# Refining a minibinder against shikimate kinase

The target is shikimate kinase from an unclassified Oribacterium, an enzyme of the pathway that makes aromatic amino acids. Its site for the binder spans several helices and loops, mixing hydrophobic side chains with arginines and exposed backbone.

Target sequence: MDRQHLFLIGFMGVGKSTVARVLCERLGLPLIETDARIEAAQGMTITELFRRSGEACFRDLETALLQDLSREAPAVVSCGGGIVLRPGNVRRMKESGSILLLTASPEHILRRVSGNTTRPILNGNMNLDHIRALMERRMPAYLAAADLRISTDGKPVAEIVSEILSALSPL

The starting binder has 76 residues and meets the target with three helices: SKEHREFAKEFLRELFNEMVAGVENEELRSAAYDEVEKIIEKGKELEGISLALDLLNSGLPKEEAVRKLIEELEKL

Here is the predicted structure of the unmutated complex.
């Protein structure tokens, strides 16, 4: 890998952090979690940032973090789900590295949330179609940003990482 | 299970970040997050997720959707 960051993006629940941890071990690179780094710098959780200061402030912090990263040594960067919503962020990410999209099916996400999505519960049901709709709203931004795409469905982490490493190899 | 519940809490919080995205009214954002914490304390994460997903897909303006979500969460 030629002194570039590897940015992992994807919908919540696809396993970005787990994949990123194994990847950085295999590549000998540090791991950066964008949300955690922002929380540490601000001294508060993402939830508190949204509560007190709103989305625009949080997105500004994401943009500032990406500017800092462009001057840092290569890392595996696990990105918050909304970091690609600003086209300028995507441009800066592409200038300092490669963007890898991890995908999962709506069924996978629903199973992680509920555990058992086929049993009726008097006080709670999940709507697979609503999860699919939310994912579909985000997918154009993810697809536009991605340099590479890897599906996570039905694969252990080791297989996902092997596919990533193969896709990154020179000819 | 314990892992399922922890993921549901995280998912609920992420959905609320999506709900309040673009909402400039701090009091409204704060009220929404107060309800999230109450739902988590009651162990009603799945009900909260279902309501949030319904309203995110409703087509309502963001502030209107958030006000409606608060009203419905208060009933849980």
């Amino acid at each position: 890998m030629d002194r570039q960051h590897l940015f992992l993006i994807g919908f919540m629940g696809v396993g970005k952090s787990t994949v990123a941890r194994v990847l950085c071990e295999r590549l000998g690179l540090p791991l950066i979690e964008t949300d955690a780094r922002i929380e540490a710098a601000q001294g508060m959780t993402i939830t508190e940032l949204f509560r007190r200061s709103g989305e625009a402030c949080f997105r500004d912090l994401e943009t500032a973090l990406l500017q800092d990263l462009s001057r840092e040594a290569p890392a595996v960067v696990s990105c918050g789900g909304g970091i690609v919503l600003r086209p300028g962020n995507v441009r800066r990410m592409k200038e300092s590295g490669s963007i890898l999209l991890l995908t999962a099916s709506p069924e996978h996400i629903l199973r992680r949330v509920s555990g058992n999505t086929t049993r009726p519960i008097l006080n709670g049901n999940m709507n697979l179609d609503h999860i699919r709709a939310l994912m579909e709203r985000r997918m154009p931004a993810y697809l536009a940003a991605a340099d590479l795409r890897i599906s996570t469905d039905g694969k252990p982490v080791a297989e996902i990482v092997s596919e990533i490493l193969s896709a990154l190899s020179p000819l | 299970s314990k892992e399922h519940r922890e993921f549901a809490k995280e998912f609920l919080r992420e959905l609320f970040n999506e709900m309040v995205a673009g909402v400039e009214n701090e009091e409204l954002r704060s009220a929404a997050y107060d309800e999230v914490e109450k739902i988590i304390e009651k162990g009603k994460e799945l009900e909260g997720i279902s309501l949030a997903l319904d309203l995110l897909n409703s087509g309502l303006p963001k502030e209107e959707a958030v006000r409606k979500l608060i009203e419905e969460l208060e009933k849980l």

All structures and effects on binding described here come from computation, not from measurement. Mutations are always in the binder, and each set is applied to, and compared with, the best design so far.

## Design 1: F7→I, N57→F

Together, F7→I in helix 1 and N57→F in helix 3 are predicted to boost binding. N57 hydrogen-bonds to the target's R137 and H130 backbone. Phenylalanine gives up those bonds but lies across target H130, A133, L134 and R137, while binder E18 gains a salt bridge to R137. I7 keeps target R112 and V113 but loses G13. The broader nonpolar contact at position 57 plausibly outweighs the losses. Both mutations are carried forward.

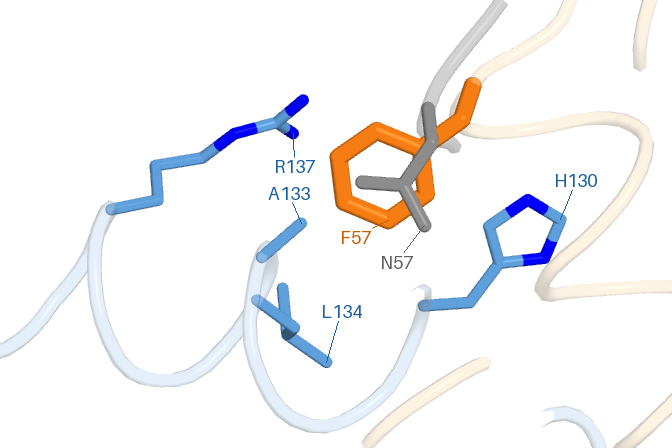
N57→F beside target H130, A133, L134 and R137, with the old side chain gray, the new one orange and target residues blue. Dashes in these pictures mark polar contacts in a single prediction; the text goes by what most predictions agree on, which may be fewer bonds.

## Design 2: A8→L, R29→S

Computed binding goes down with A8→L in helix 1 and R29→S in helix 2. Leucine makes firmer contact with target V113. However, R29 hydrogen-bonds to the backbone of target F50, R51 and R52, and serine finds no lasting partner, probably because it is too short. Neither mutation is kept.

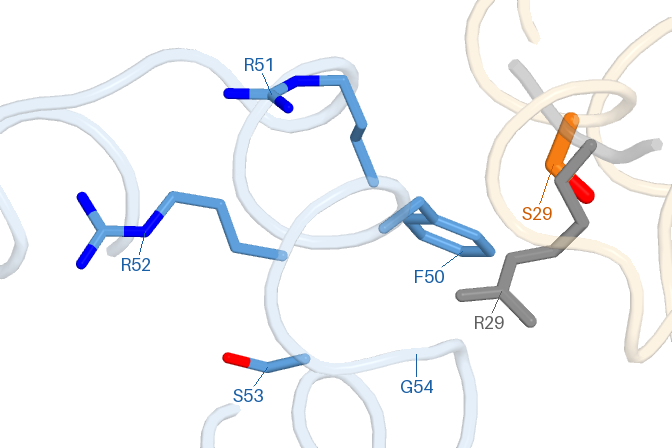
R29→S next to the target stretch from F50 to G54.

## Design 3: N17→L, Y33→H

Predicted affinity increases with N17→L in helix 1 and Y33→H in helix 2. Where N17 touches only target F50, leucine also reaches I46 and T47, a largely nonpolar patch that should suit it. Histidine loses the tyrosine's contact with target F50 but adds a hydrogen bond to T47. Either mutation could be responsible, and this becomes the best design so far.

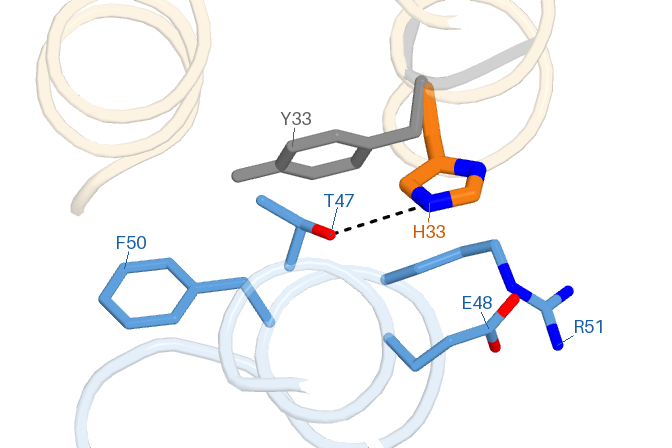
Y33→H with target T47, F50 and R51.

## Design 4: F11→L, R29→G

Pairing F11→L in helix 1 with R29→G is predicted to destabilize the complex severely. The binder's F11 nestles among the target's own F11, M12, I109 and V113, whereas leucine reaches only M12 and V113. Glycine removes the arginine's hydrogen bonds to the target backbone and may also loosen helix 2. Design 3 remains the best so far.

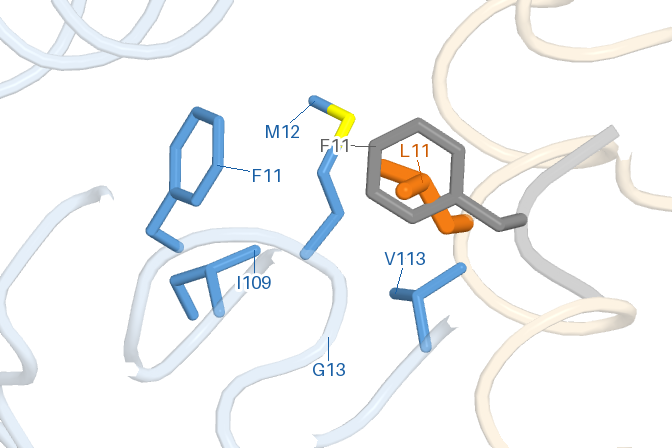
Binder F11→L among target F11, M12, I109 and V113.

## Design 5: L17→F, S30→E, H33→Y

The combination of L17→F with S30→E and H33→Y in helix 2 is expected to hurt binding. F17 loses contact with target T47, and E30 loses serine's hydrogen bond to target R51 without forming a salt bridge. Y33 regains target F50 but gives up the hydrogen bond to T47. Binder R13 and F16 also leave T47, suggesting that the larger rings disturb the local fit. The mutations are dropped.

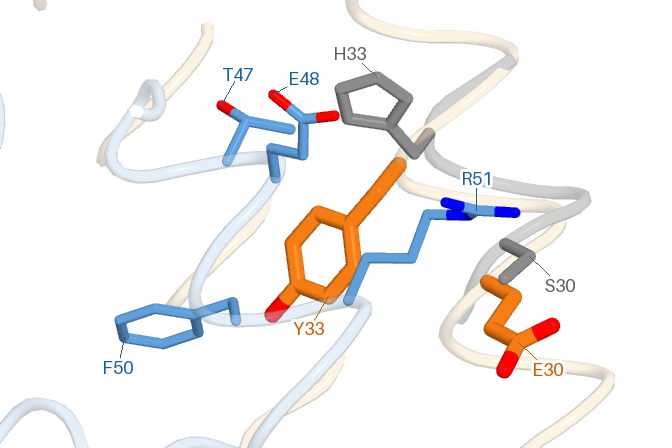
H33→Y and S30→E near target T47, F50 and R51.

## Design 6: F11→I, L15→F

With F11→I and L15→F, both in helix 1, computed binding goes down sharply. Like leucine before it, isoleucine loses target F11 and I109. F15 sits more firmly against target L134, but that apparently cannot replace an aromatic ring at binder position 11. Both are discarded.

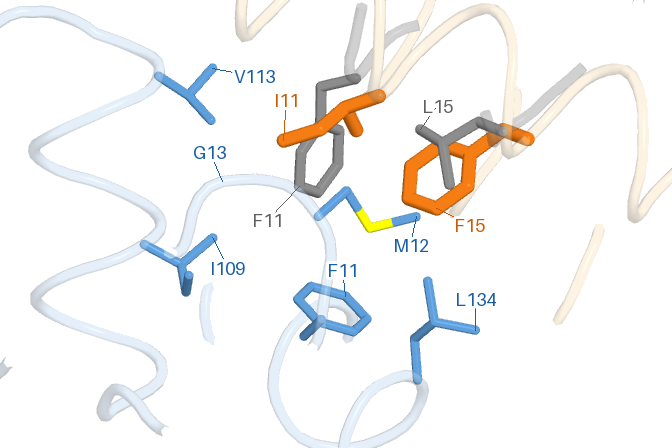
Binder F11→I and L15→F with target F11, M12, I109, V113 and L134.

## Design 7: F11→R, E37→T, E47→H

F11→R, E37→T and E47→H, one in each helix, are predicted to diminish binding greatly. The binder cannot be placed reliably on the target, so the new contacts are unknown. Beforehand, E37 only grazes target T47 and E47 has no stable contact, which makes a charge in the hydrophobic pocket around position 11 the likeliest cause. None is kept.

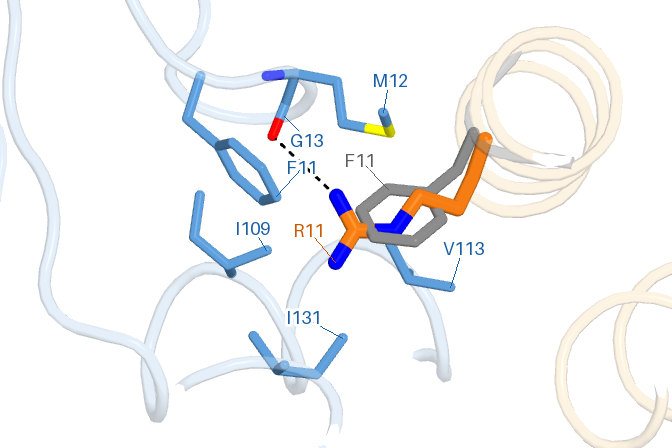
Binder F11→R with target F11, M12, I109, V113 and I131.

## Design 8: I7→W, E18→I, R29→N

Predicted affinity decreases steeply with I7→W, E18→I and R29→N. Tryptophan reaches target G13 and G15 but leaves V113. In helix 1, isoleucine cannot form E18's salt bridges to target R137 and R138, and N29 loses the arginine's hold on the target backbone. The lost polar interactions probably matter, although the effects cannot be separated. Design 3 stays in place.

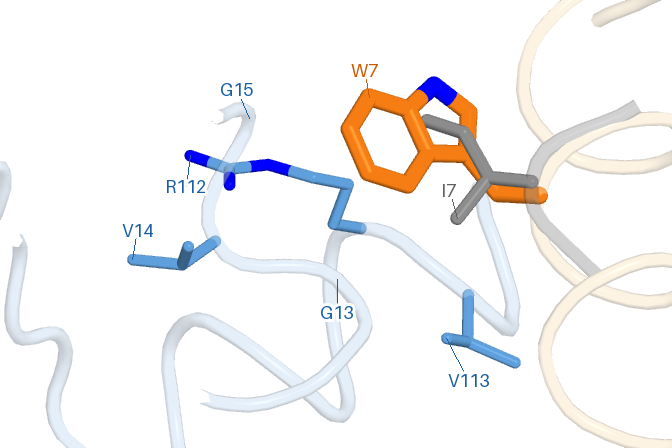
I7→W beside target G13, G15, R112 and V113.

## Design 9: F11→Y, A21→V

F11→Y, together with A21→V in the loop after helix 1, is predicted to destabilize the complex. Tyrosine keeps the phenylalanine's partners, and valine makes closer contact with target E55, so the contacts do not explain the result. One possibility is the cost of burying a hydroxyl in a nonpolar pocket. The pair is set aside.

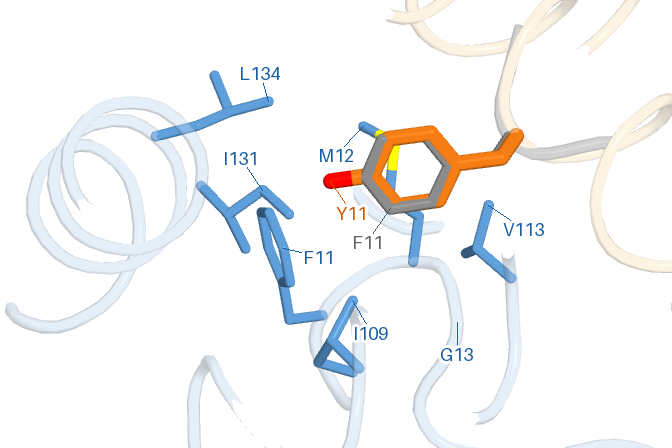
Binder F11→Y amid target F11, M12, I109, V113 and L134.

## Design 10: E26→Q, L56→W

Computed binding goes down with E26→Q in helix 2 and L56→W in helix 3. Position 26 only brushes target R51 and R52 either way. Tryptophan settles against target L134 and R137, but R137 loses its salt bridge with binder E18 and its contact with binder F57. The bulky ring may displace better interactions than it supplies. Neither mutation is retained.

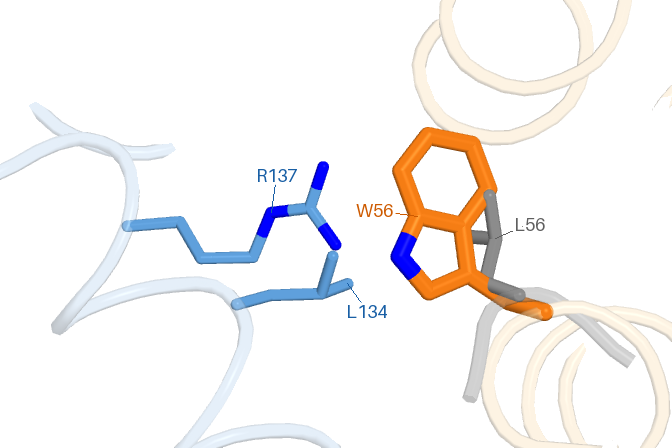
L56→W next to target L134 and R137.

## Design 11: L17→A, D54→V, F57→Y

L17→A, D54→V and F57→Y are expected to hurt binding badly. Alanine keeps target F50 but loses I46 and T47. In helix 3, V54 trades a hydrogen bond to target H130 for contact with M126. Y57 adds hydrogen bonds to target R137 and the L134 backbone, yet these seem not to repay the losses. All three are dropped.

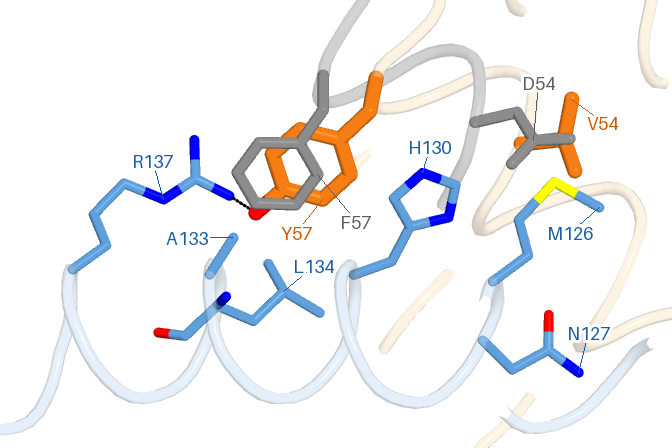
F57→Y and D54→V with target M126, H130, L134 and R137.

## Design 12: L15→Q, F57→E

A large decrease in predicted affinity follows L15→Q and F57→E. Position 15 stays only loosely in touch with the target. Glutamate keeps just A133 of the ring's target partners and forms no salt bridge with nearby R137. This surface appears to favor nonpolar coverage over a complementary charge. Design 3 is still the best so far.

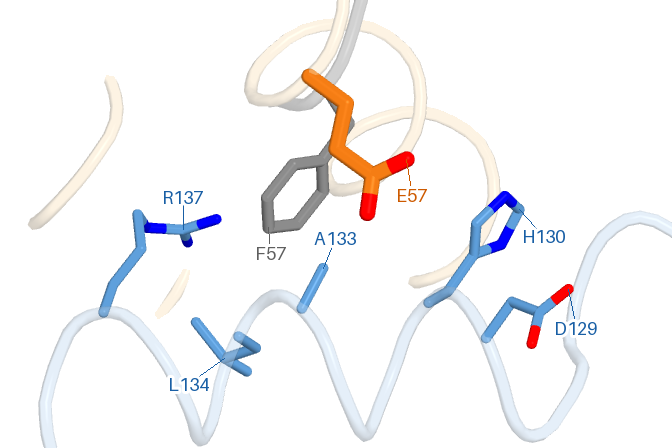
F57→E near target H130, A133, L134 and R137.

## Design 13: R29→S, F57→H

Combining R29→S with F57→H is predicted to diminish binding strongly. Serine again forfeits the hydrogen bonds to the target backbone. Histidine touches target H130 and bonds to its backbone but leaves A133, L134 and R137. The drop is larger than in design 2, which also carries R29→S, hinting that position 57 adds to the cost. Neither is carried forward.

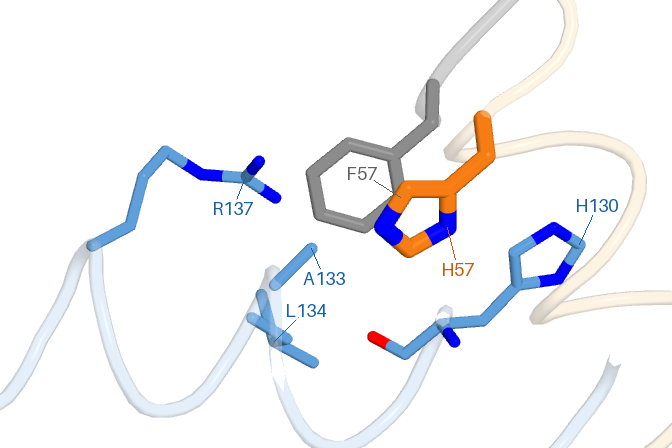
F57→H with target H130, A133, L134 and R137.

## Design 14: I7→F, F16→Y, E26→K

Computed binding goes up with I7→F, F16→Y and E26→K. The restored F7 adds target M12 and G13 to R112 and V113, and binder F11 now reaches target L134. In helix 1, Y16 rests on target T47 just as F16 does. K26 lies against target R52 despite their like charges, so charge pairing there does not explain the gain. Fuller packing around F7 is a plausible contributor. All three are kept in the new best design so far.

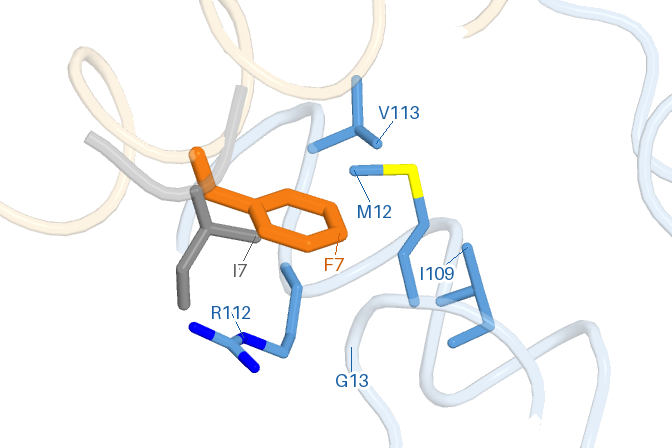
I7→F beside target M12, G13, R112 and V113.

## Design 15: L15→M, R29→E

L15→M and R29→E are predicted to destabilize the complex markedly. Methionine loosens the contact with target L134. Glutamate cannot donate the hydrogen bonds that arginine makes to the backbone of target F50 and R51, and binder F7 and F11 also lose their newly gained contacts. Design 14 remains the best so far.

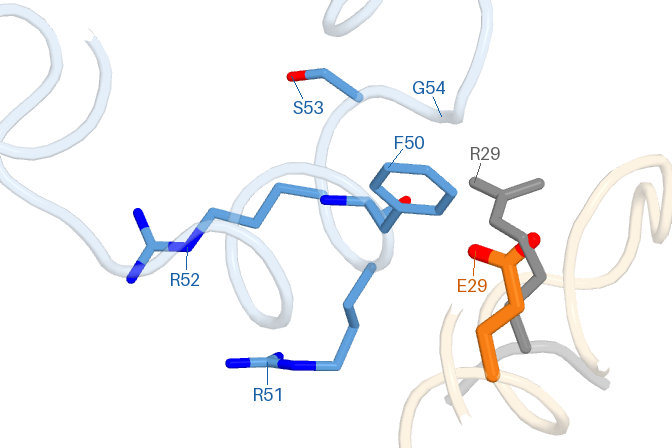
R29→E alongside target F50, R51, R52 and G54.

## Design 16: F7→L, R13→Y, L17→M

Predicted affinity decreases with F7→L, R13→Y and L17→M, all in helix 1. Y13 and M17 keep their predecessors' target partners, but L7 retains only R112, and binder F11 loses target L134. This points to position 7 without isolating it. The mutations are not kept.

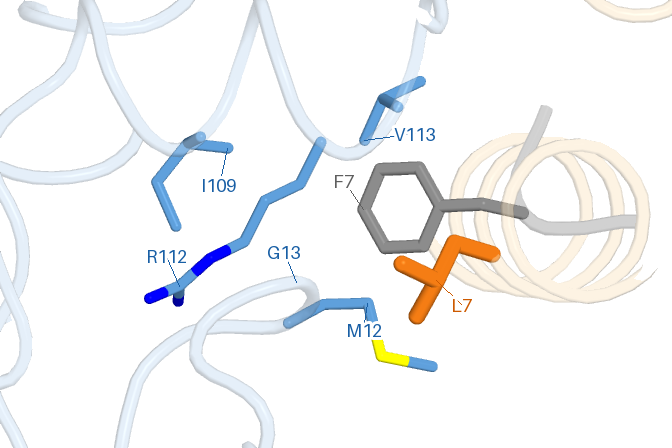
F7→L near target M12, G13, R112 and V113.

## What this target wants from a binder

Design 14 is the best overall, with far stronger predicted binding than the start. It carries F16→Y, N17→L, E26→K, Y33→H and N57→F.

Final sequence: SKEHREFAKEFLRELYLEMVAGVENKELRSAAHDEVEKIIEKGKELEGISLALDLLFSGLPKEEAVRKLIEELEKL

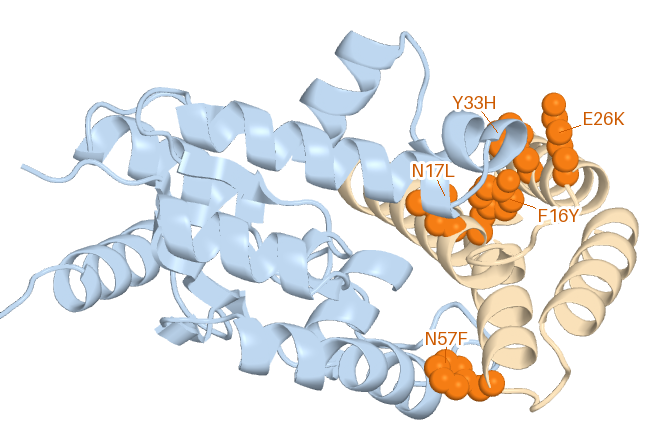
The final complex, with the target pale blue, the binder pale orange and side chains that differ from the start as orange spheres.

Because mutations always come in groups here, preferences at single positions are inferred. The predictions favor phenylalanine at binder positions 7 and 11, against the target surface around M12 and V113, and at position 57, across target H130, A133, L134 and R137. Around target T47, they favor a medium-sized aliphatic leucine at binder position 17 together with histidine at 33.

Polar anchors complete the modelled interface. Binder R29 supplies a long hydrogen-bond donor for the backbone of target F50 and R51, and every design that replaces it has lower predicted affinity. Acidic binder residues meet the target's arginines, E18 pairing with R137 and R138, and D34 with R51.

The predictions disfavor aliphatic, charged or hydroxyl-bearing replacements for binder F11, more polar residues at 57, shorter side chains at 29, and tryptophan at 7 or 56. On this target, a new contact is not expected to help if it costs an established anchor.